Engineer: The target is general secretion pathway protein GspG from unclassified Acidobacteriota, possibly just one domain of it: MLRSTPRLILSFFISTALIGCCQLSPTRAKEDVLRQDLKTLRDEIDNYTRDKEKRPTSLQDLVDSGYLRKIPKDPFTGSADTWRIEDADRPISLDETEPGISNVHSGSNRVGTDGTRYSTW

The starting nanobody, numbered sequentially along its chain, is: EVQLVESGGGQVETGGSLRLSCQASGSSGPIEGYAWFRQRPGKEREFVATIPVEVGSTTYGSSVKGRFTISRDNAKSTVYLQMNSLKPEDTAVYYCYAETPSGNSWGQGTQVTVSS

This is the structural model for those sequences.
Amino acid sequence: MLRSTPRLILSFFISTALIGCCQLSPTRAKEDVLRQDLKTLRDEIDNYTRDKEKRPTSLQDLVDSGYLRKIPKDPFTGSADTWRIEDADRPISLDETEPGISNVHSGSNRVGTDGTRYSTW
Amino acid sequence: EVQLVESGGGQVETGGSLRLSCQASGSSGPIEGYAWFRQRPGKEREFVATIPVEVGSTTYGSSVKGRFTISRDNAKSTVYLQMNSLKPEDTAVYYCYAETPSGNSWGQGTQVTVSS
């Protein structure tokens, strides 16, 4: 059994170093969430489309069909109903009247840390 | 925080036109962009149009592209939505939305009803 508690001196030095070294920007954290949400939404749009042989007509279709538990909140708008839907140019088949969703974008026009607007990601 | 007040909603016949206005007020920093969203009966809120204040271009939802035009008047801190060739499926509550560096603001909504 290691009794390493003179070791408290070492803990103090480690704690001090960590405090000064690692602080993530809240904006960068939100950007990571946005990237992950976009990937998830796009992947499930693709999965739904492949399985159903038609595109979803709303993001709610993904939830209703069990592809998502819930529509994630856009981290920059704070809402799940501000996603910008991009419809396909045409329906997948002749017996579909609506094109359906092919892509999704952030509802925010803010400029990100890389100089591009979130709505273009 | 920015306060947004919509106006110009009402009832109009199919094929008609309507112009929505949204006045921004308050002091929370410069507005970076405006958008319009709508919620049709029984549906979730959906994107209609957006306009950045400085750099960027307008973008429209596919169901309104070619019929609706978003514009703004910086001197009046006002954003507009010109709605032409209206259809019954355009019936919805229309919401103004504004972005600032510190947060986002929504208007209370204005009802648009398109009768056949």

Analyst: Every structure and binding effect discussed here is predicted by computation, not measured.

Engineer: What does P52V do in the nanobody's CDR2?

Analyst: It ranks worse than the starting design, which remains the parent. Pro52 only grazes the target's Asn109 and Arg117, and the valine version has no reliable placement on the target. Such faint contacts don't explain the drop.

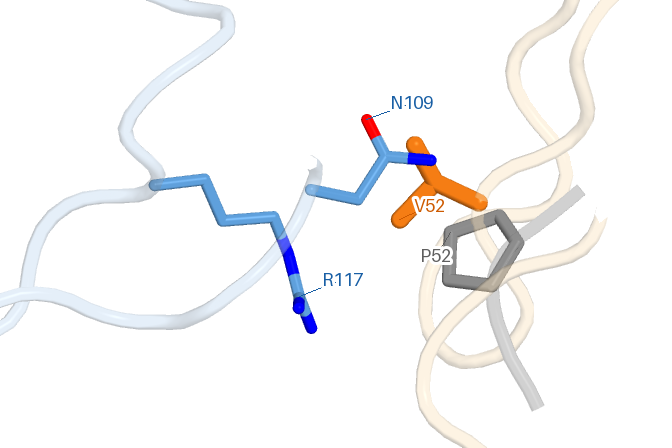
P52V near target Asn109 and Arg117, with the old side chain gray, the new one orange and target residues blue. Dashes in these pictures mark polar contacts in a single prediction; the text counts only contacts that most of the models share.

Engineer: And E99T, in CDR3?

Analyst: That is predicted to be damaging, so it is dropped. Glu99 lies against the target's Ser108 and hydrogen-bonds to it and to the backbone of Asn109. The variant's binding mode is uncertain, but threonine is shorter and uncharged, and probably cannot reproduce those bonds.

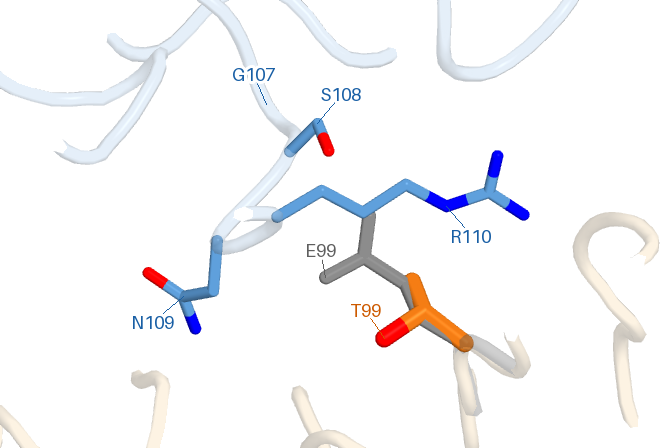
E99T, overlaid on the parent's pose, with target Ser108, Asn109 and Arg110.

Engineer: What about Y97W with P101L, both in CDR3?

Analyst: This design ranks better and becomes the parent. Tyr97 just brushed the target's Thr77 and Gly107, whereas the larger tryptophan ring rests against Thr77. Pro101 hardly met the target's Arg110, but Leu101 hydrogen-bonds to it through its backbone, perhaps because removing proline frees the loop. Meanwhile, the binder's Thr100 and Asn104 lose their bonds to Arg110, and Asn104 also lets go of the target's Phe76 backbone. Neither change can be credited alone.

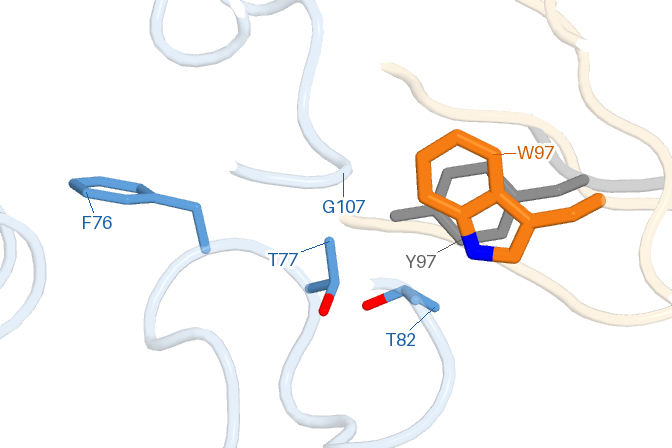
Y97W beside target Phe76, Thr77, Thr82 and Gly107.

Engineer: Suppose P30S in CDR1 comes with W97Y.

Analyst: The pair ranks far worse and is discarded. Pro30 has no lasting contact with the target, while Trp97 leans on Thr77. Returning to tyrosine may weaken that contact, and serine may loosen CDR1, but no dependable complex emerges to distinguish these possibilities.

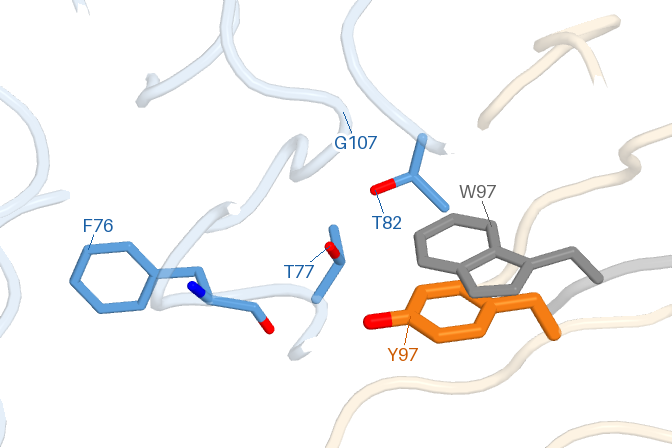
W97Y beside target Phe76, Thr77, Thr82 and Gly107.

Engineer: How does W97F fare alone?

Analyst: It ranks worse, and Trp97 stays. Phenylalanine is aromatic too, but smaller, so in this parent it may cover the target's Thr77 less well. That is an inference, since the variant's position is poorly defined.

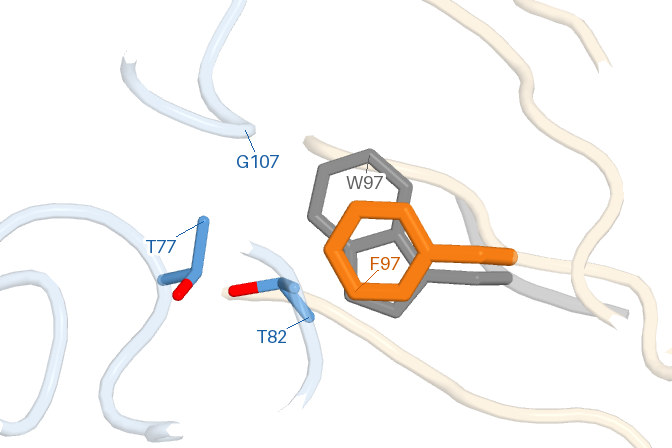
W97F beside target Thr77, Thr82 and Gly107.

Engineer: What happens with G33P in CDR1?

Analyst: It is predicted to be severely damaging and is not kept. Gly33 sits at the edge of contact with the target's Asn109, and with proline the complex is unresolved. Proline restricts the backbone and removes its amide hydrogen, either of which could disturb the binder here.

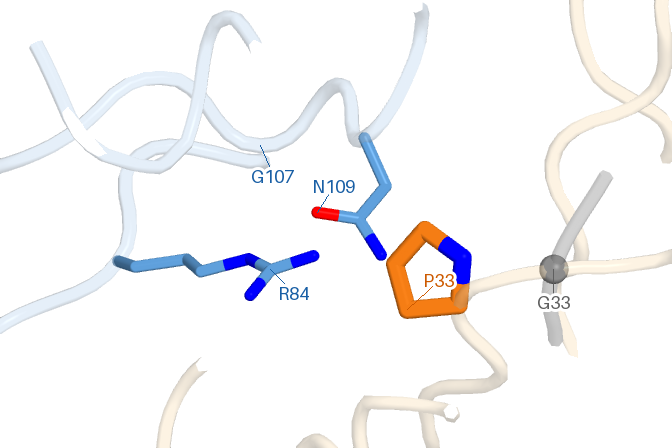
G33P near target Arg84, Gly107 and Asn109.

Engineer: And P52V again, now alongside Trp97 and Leu101?

Analyst: Here it ranks better, giving a new parent. Where proline only skimmed the target's Asn109, the branched valine nestles against both Asn109 and Arg117. The binder's Glu54 also gains a salt bridge to Arg117, and its Glu44 meets Gln60 on a target helix. The same change ranked worse in the starting design, so its effect evidently depends on the CDR3 sequence.

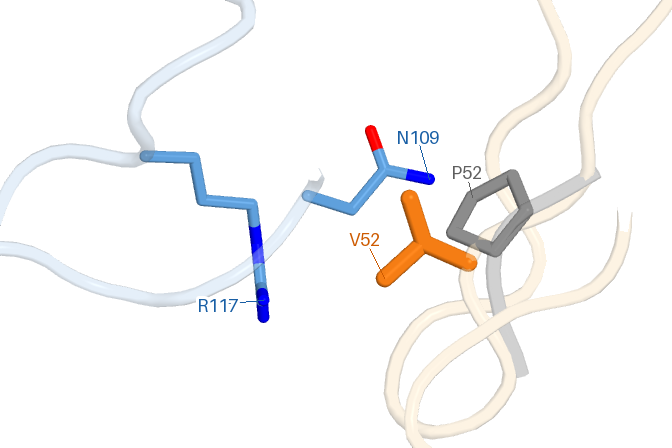
P52V with target Asn109 and Arg117.

Engineer: What do E99D and L101N do together?

Analyst: They rank far worse, leaving the parent as it is. Glu99 bonds to the target's Ser108 and Asn109 and now also lies along Arg110, which Leu101 holds through its backbone. The variant cannot be placed with confidence. Aspartate keeps the charge but may fall short of its partners, though asparagine could contribute too.

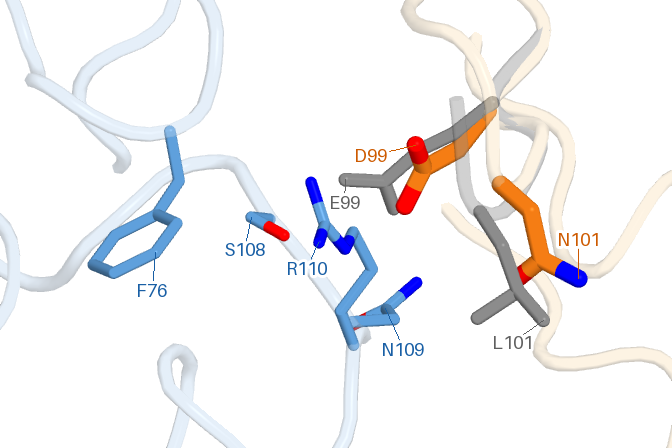
E99D and L101N, overlaid on the parent's pose, with target Ser108, Asn109 and Arg110.

Engineer: How about I51Y and E54P in CDR2, with W97Y and N104Q in CDR3?

Analyst: The set is predicted to be highly damaging and is dropped. Ile51 is only marginally in touch with the target's Asn109, Glu54 pairs with Arg117, and Trp97 and Asn104 both sit against Thr77, with Asn104 bonding to its backbone. Proline cannot make the salt bridge, and both Thr77 partners change shape. Without a trustworthy pose, no single cause stands out.

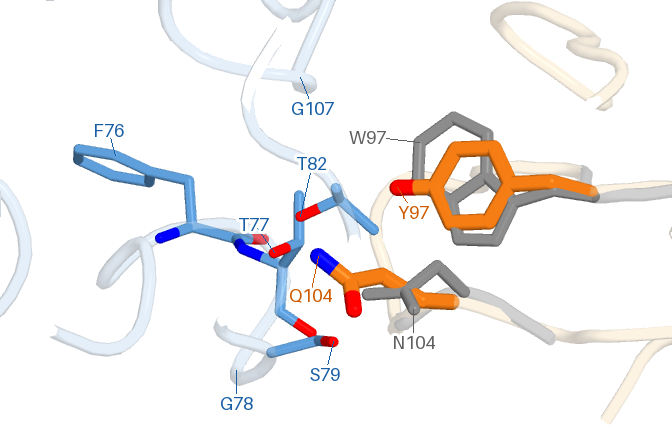
W97Y and N104Q, overlaid on the parent's pose, around target Phe76, Thr77 and Thr82.

Engineer: What if N104Q is paired with T50Q in CDR2?

Analyst: That design ranks far worse and is set aside. Thr50 hydrogen-bonds to the target's Asn109 and to Arg84, a strand residue it also presses against. Glutamine can form hydrogen bonds, but its extra length might crowd this spot or overshoot the Thr77 backbone from position 104. The predicted arrangement is too uncertain to tell.

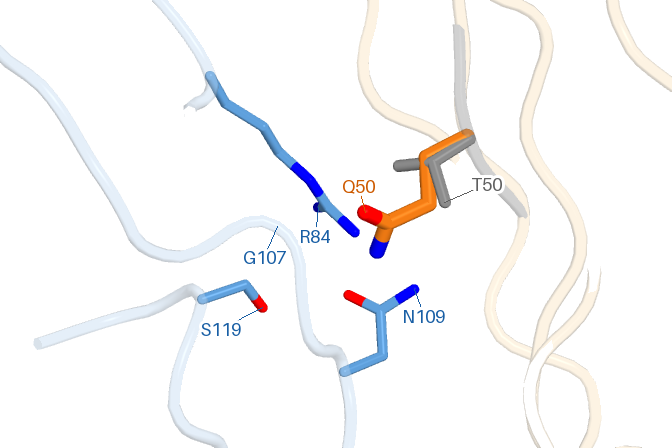
T50Q, overlaid on the parent's pose, with target Arg84, Gly107 and Asn109.

Engineer: Consider T50L, V52M, E99D and L101D.

Analyst: Together they are predicted to be very damaging, so none is kept. Leucine lacks the hydroxyl Thr50 offers the target's Arg84 and Asn109, and methionine is longer than the valine beside Asn109 and Arg117. Two aspartates near the target's Arg110 might seem complementary, yet no convincing complex forms. Charge matching apparently cannot make up for whatever is lost.

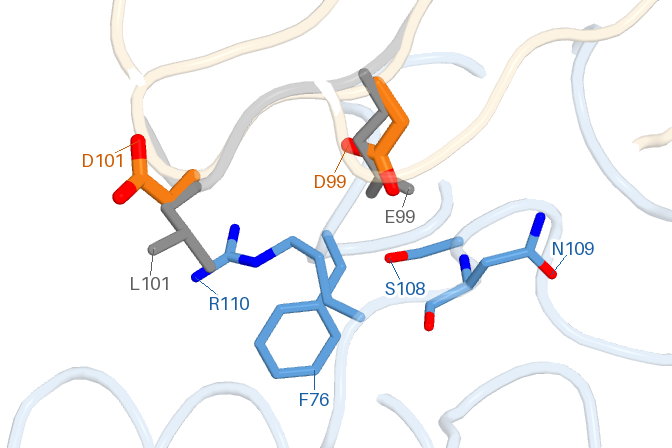
E99D and L101D, overlaid on the parent's pose, with target Ser108, Asn109 and Arg110.

Engineer: And E99H with L101Y?

Analyst: These rank far worse, and the parent holds. Rings replace both Glu99, which bonds to the target's Ser108 and Asn109, and Leu101, whose backbone bonds to Arg110. The new contacts are unclear, but histidine probably substitutes poorly for a flexible carboxylate. Tyrosine's share is unknown.

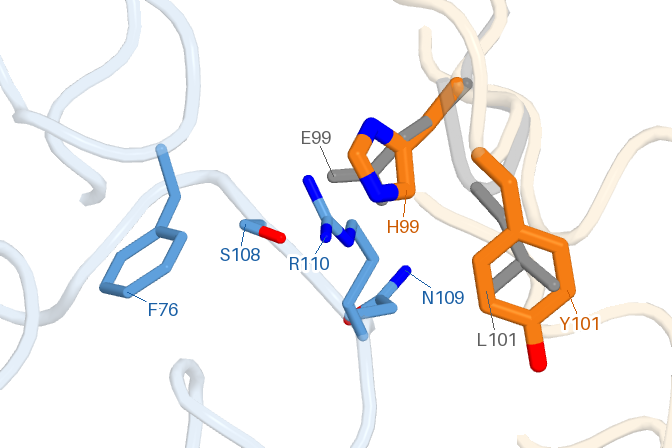
E99H and L101Y, overlaid on the parent's pose, with target Ser108, Asn109 and Arg110.

Engineer: What comes of E54R plus N104D?

Analyst: The result ranks far worse and is not carried on. Arginine puts a positive charge where Glu54 paired with the target's positive Arg117. Aspartate lacks the side-chain amide with which Asn104 could donate a bond to the target's Thr77 backbone. Either might be responsible, as the variant finds no clear seat.

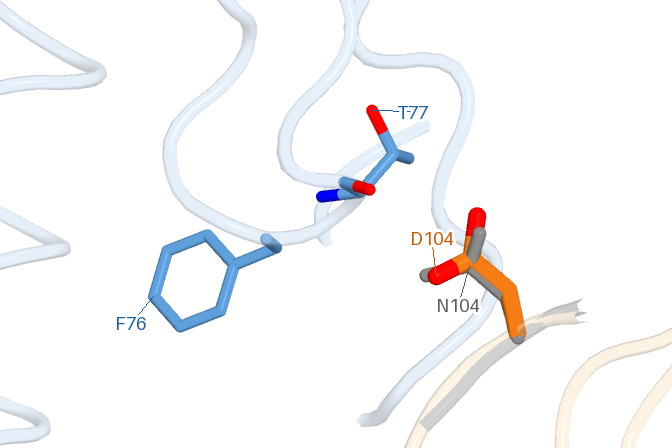
N104D, overlaid on the parent's pose, with target Phe76 and Thr77.

Engineer: How do V52I and N104M compare with the parent?

Analyst: They are predicted to be strongly damaging and are dropped. Val52 fits against the target's Asn109 and Arg117, and Asn104 against Thr77. Both replacements are larger, so crowding is plausible, but there is no reliable pose to show it, and the modest step to isoleucine cannot be judged separately.

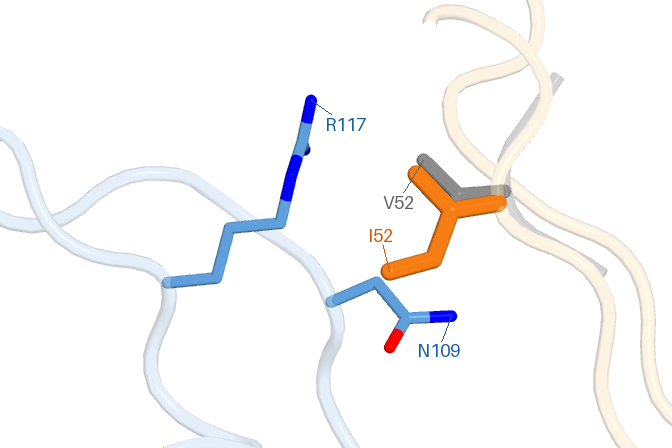
V52I with target Asn109 and Arg117.

Engineer: What about E99D by itself?

Analyst: It ranks far worse, so Glu99 stays. Shortening the side chain by one methylene, with the charge intact, leaves the complex ill-defined. This suggests that reach to the target's Ser108 and Asn109 backbone matters. It could also account for the earlier designs containing E99D, without clearing their other changes.

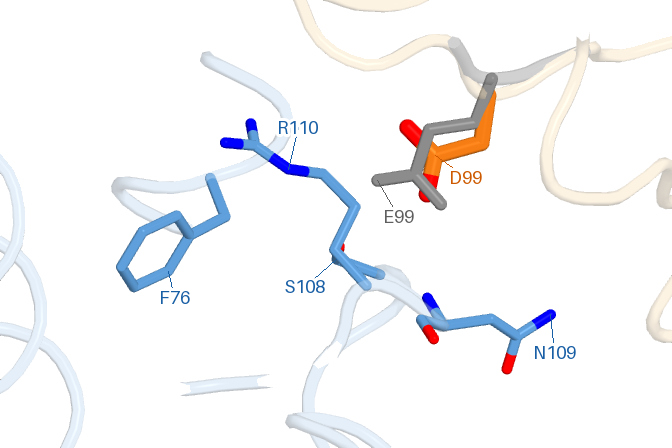
E99D, overlaid on the parent's pose, with target Ser108, Asn109 and Arg110.

Engineer: And T50Q with V52K, both in CDR2?

Analyst: This pair ranks far worse and is discarded. Thr50 and Val52 are compact residues touching the target's Arg84, Asn109 and Arg117 between them. Both become longer, and lysine brings positive charge toward Arg117. Crowding or repulsion is possible, though the variant's placement is too doubtful to confirm either.

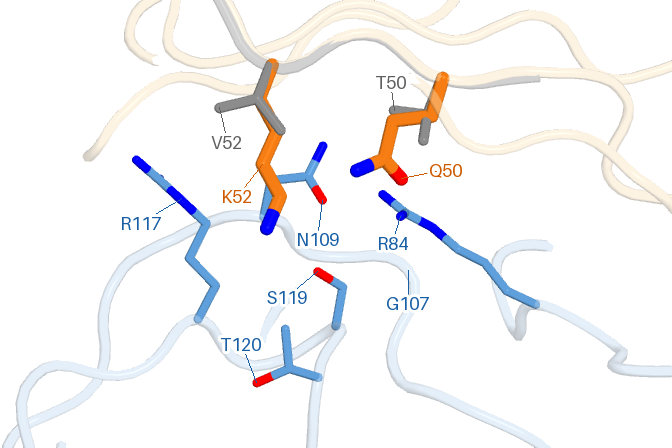
T50Q and V52K, overlaid on the parent's pose, with target Arg84, Asn109 and Arg117.

Engineer: What does G33S do with N104V?

Analyst: The combination is predicted to be advantageous and becomes the parent. Gly33 had no persistent contact in the outgoing parent, whereas serine's small polar side chain touches and hydrogen-bonds to the target's Asn109. Val104 gives up asparagine's bond to the Thr77 backbone but stays against that residue, so the bond is dispensable here. The binder's Arg45 gains a salt bridge with the target's Asp81. Lost are the binder's Glu44 contact with Gln60, its Thr50 bond to Arg84 and its Leu101 bond to Arg110. The two changes' contributions cannot be separated.

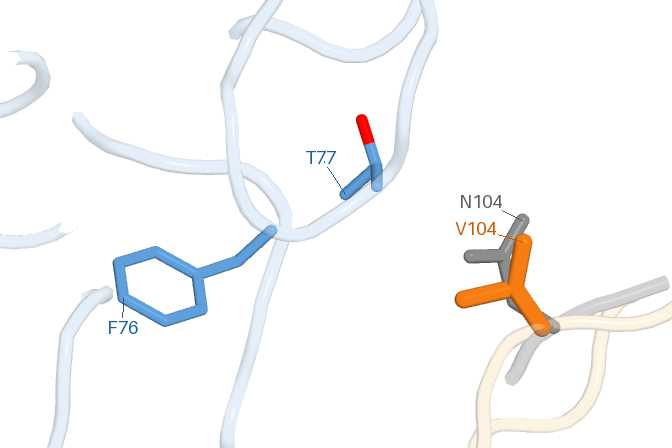
N104V with target Phe76 and Thr77.

Engineer: Take E32N, S33D, T50S and E99I together.

Analyst: They rank far worse, and none survives. Glu32, in CDR1, scarcely reaches the target's Arg117, but Ser33, Thr50 and Glu99 all hydrogen-bond to its Asn109. Isoleucine cannot make Glu99's side-chain bonds, which makes it a likely suspect. Still, the binding mode is uncertain, and the other changes may matter too.

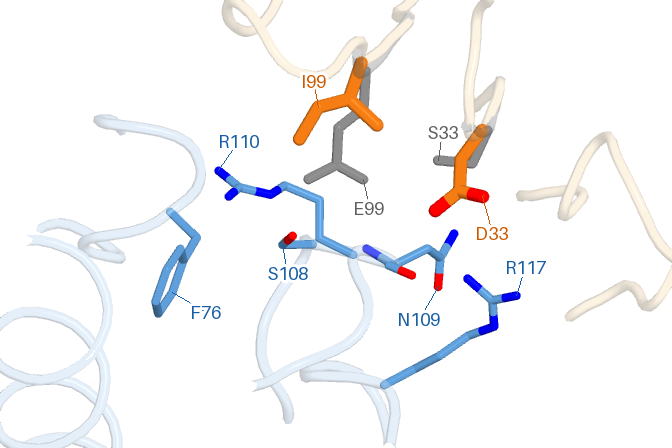
E99I and S33D, overlaid on the parent's pose, with target Ser108, Asn109 and Arg110.

Engineer: And S28A, E32V, E54A and W97F?

Analyst: This design ranks better, and all four are kept. Val32 settles against the target's Asn109 and Arg110, where Glu32 only brushed Arg117, and the binder's Leu101 regains its backbone bond to Arg110. Ala54 gives up the salt bridge and merely grazes Arg117. Position 28, in CDR1, has no stable contact either way. Trp97 by now only skims the target's Thr77 and Gly107, as does Phe97, which also brushes Thr82. That may be why W97F, damaging alone earlier, is tolerated in this company. Val32's added contact is a plausible source of the gain, but it is not isolated.

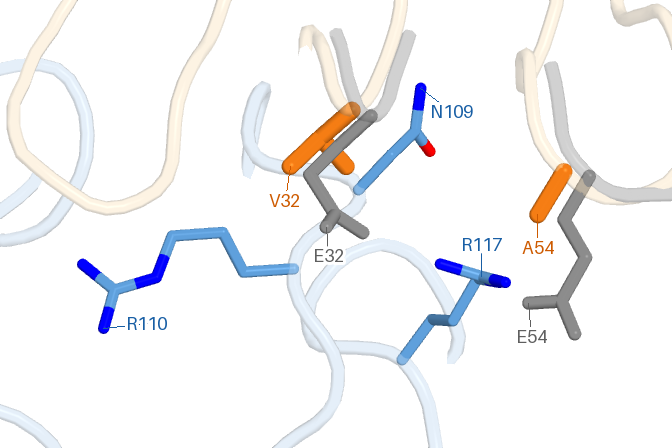
E32V and E54A with target Asn109, Arg110 and Arg117.

Engineer: Which design is best overall?

Analyst: That last one, which ranks far better than the start and has a confidently predicted interface. It carries S28A, E32V, G33S, P52V, E54A, Y97F, P101L and N104V: EVQLVESGGGQVETGGSLRLSCQASGSAGPIVSYAWFRQRPGKEREFVATIVVAVGSTTYGSSVKGRFTISRDNAKSTVYLQMNSLKPEDTAVYYCFAETLSGVSWGQGTQVTVSS

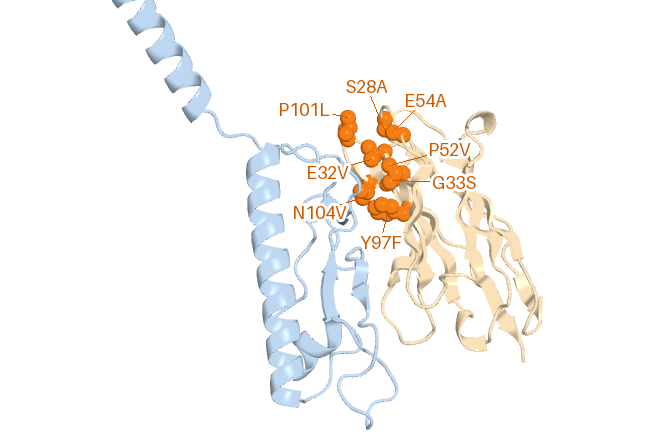
The final complex, with the target pale blue, the binder pale orange and side chains that differ from the start as orange spheres.

Engineer: So what does this target want from a binder?

Analyst: The predictions favor close contact with the target loop from Ser108 to Arg110. Binder position 99 carries the clearest preference, for glutamate, with the length to bond to Ser108 and the Asn109 backbone. Around Asn109, the best design places small hydroxyl residues at 33 and 50 and compact valines at 32 and 52. Leu101 holds Arg110 through its backbone, and Val104 covers Thr77, with an aromatic at 97 nearby whose preferred size depends on context.

The binder's framework supplies the rest, although these positions are never varied. Aromatic Phe37 and Trp106 meet the target's Thr82, Phe47 lies against Arg84, Arg45 pairs with Asp81, and Ser62 bonds to Asp87.

The predictions argue against shortening or replacing Glu99, and against proline at 33. Longer side chains at 50, 52 and 104, and positive charges facing the target's Arg117, also look unfavorable, though that evidence comes only from combined changes.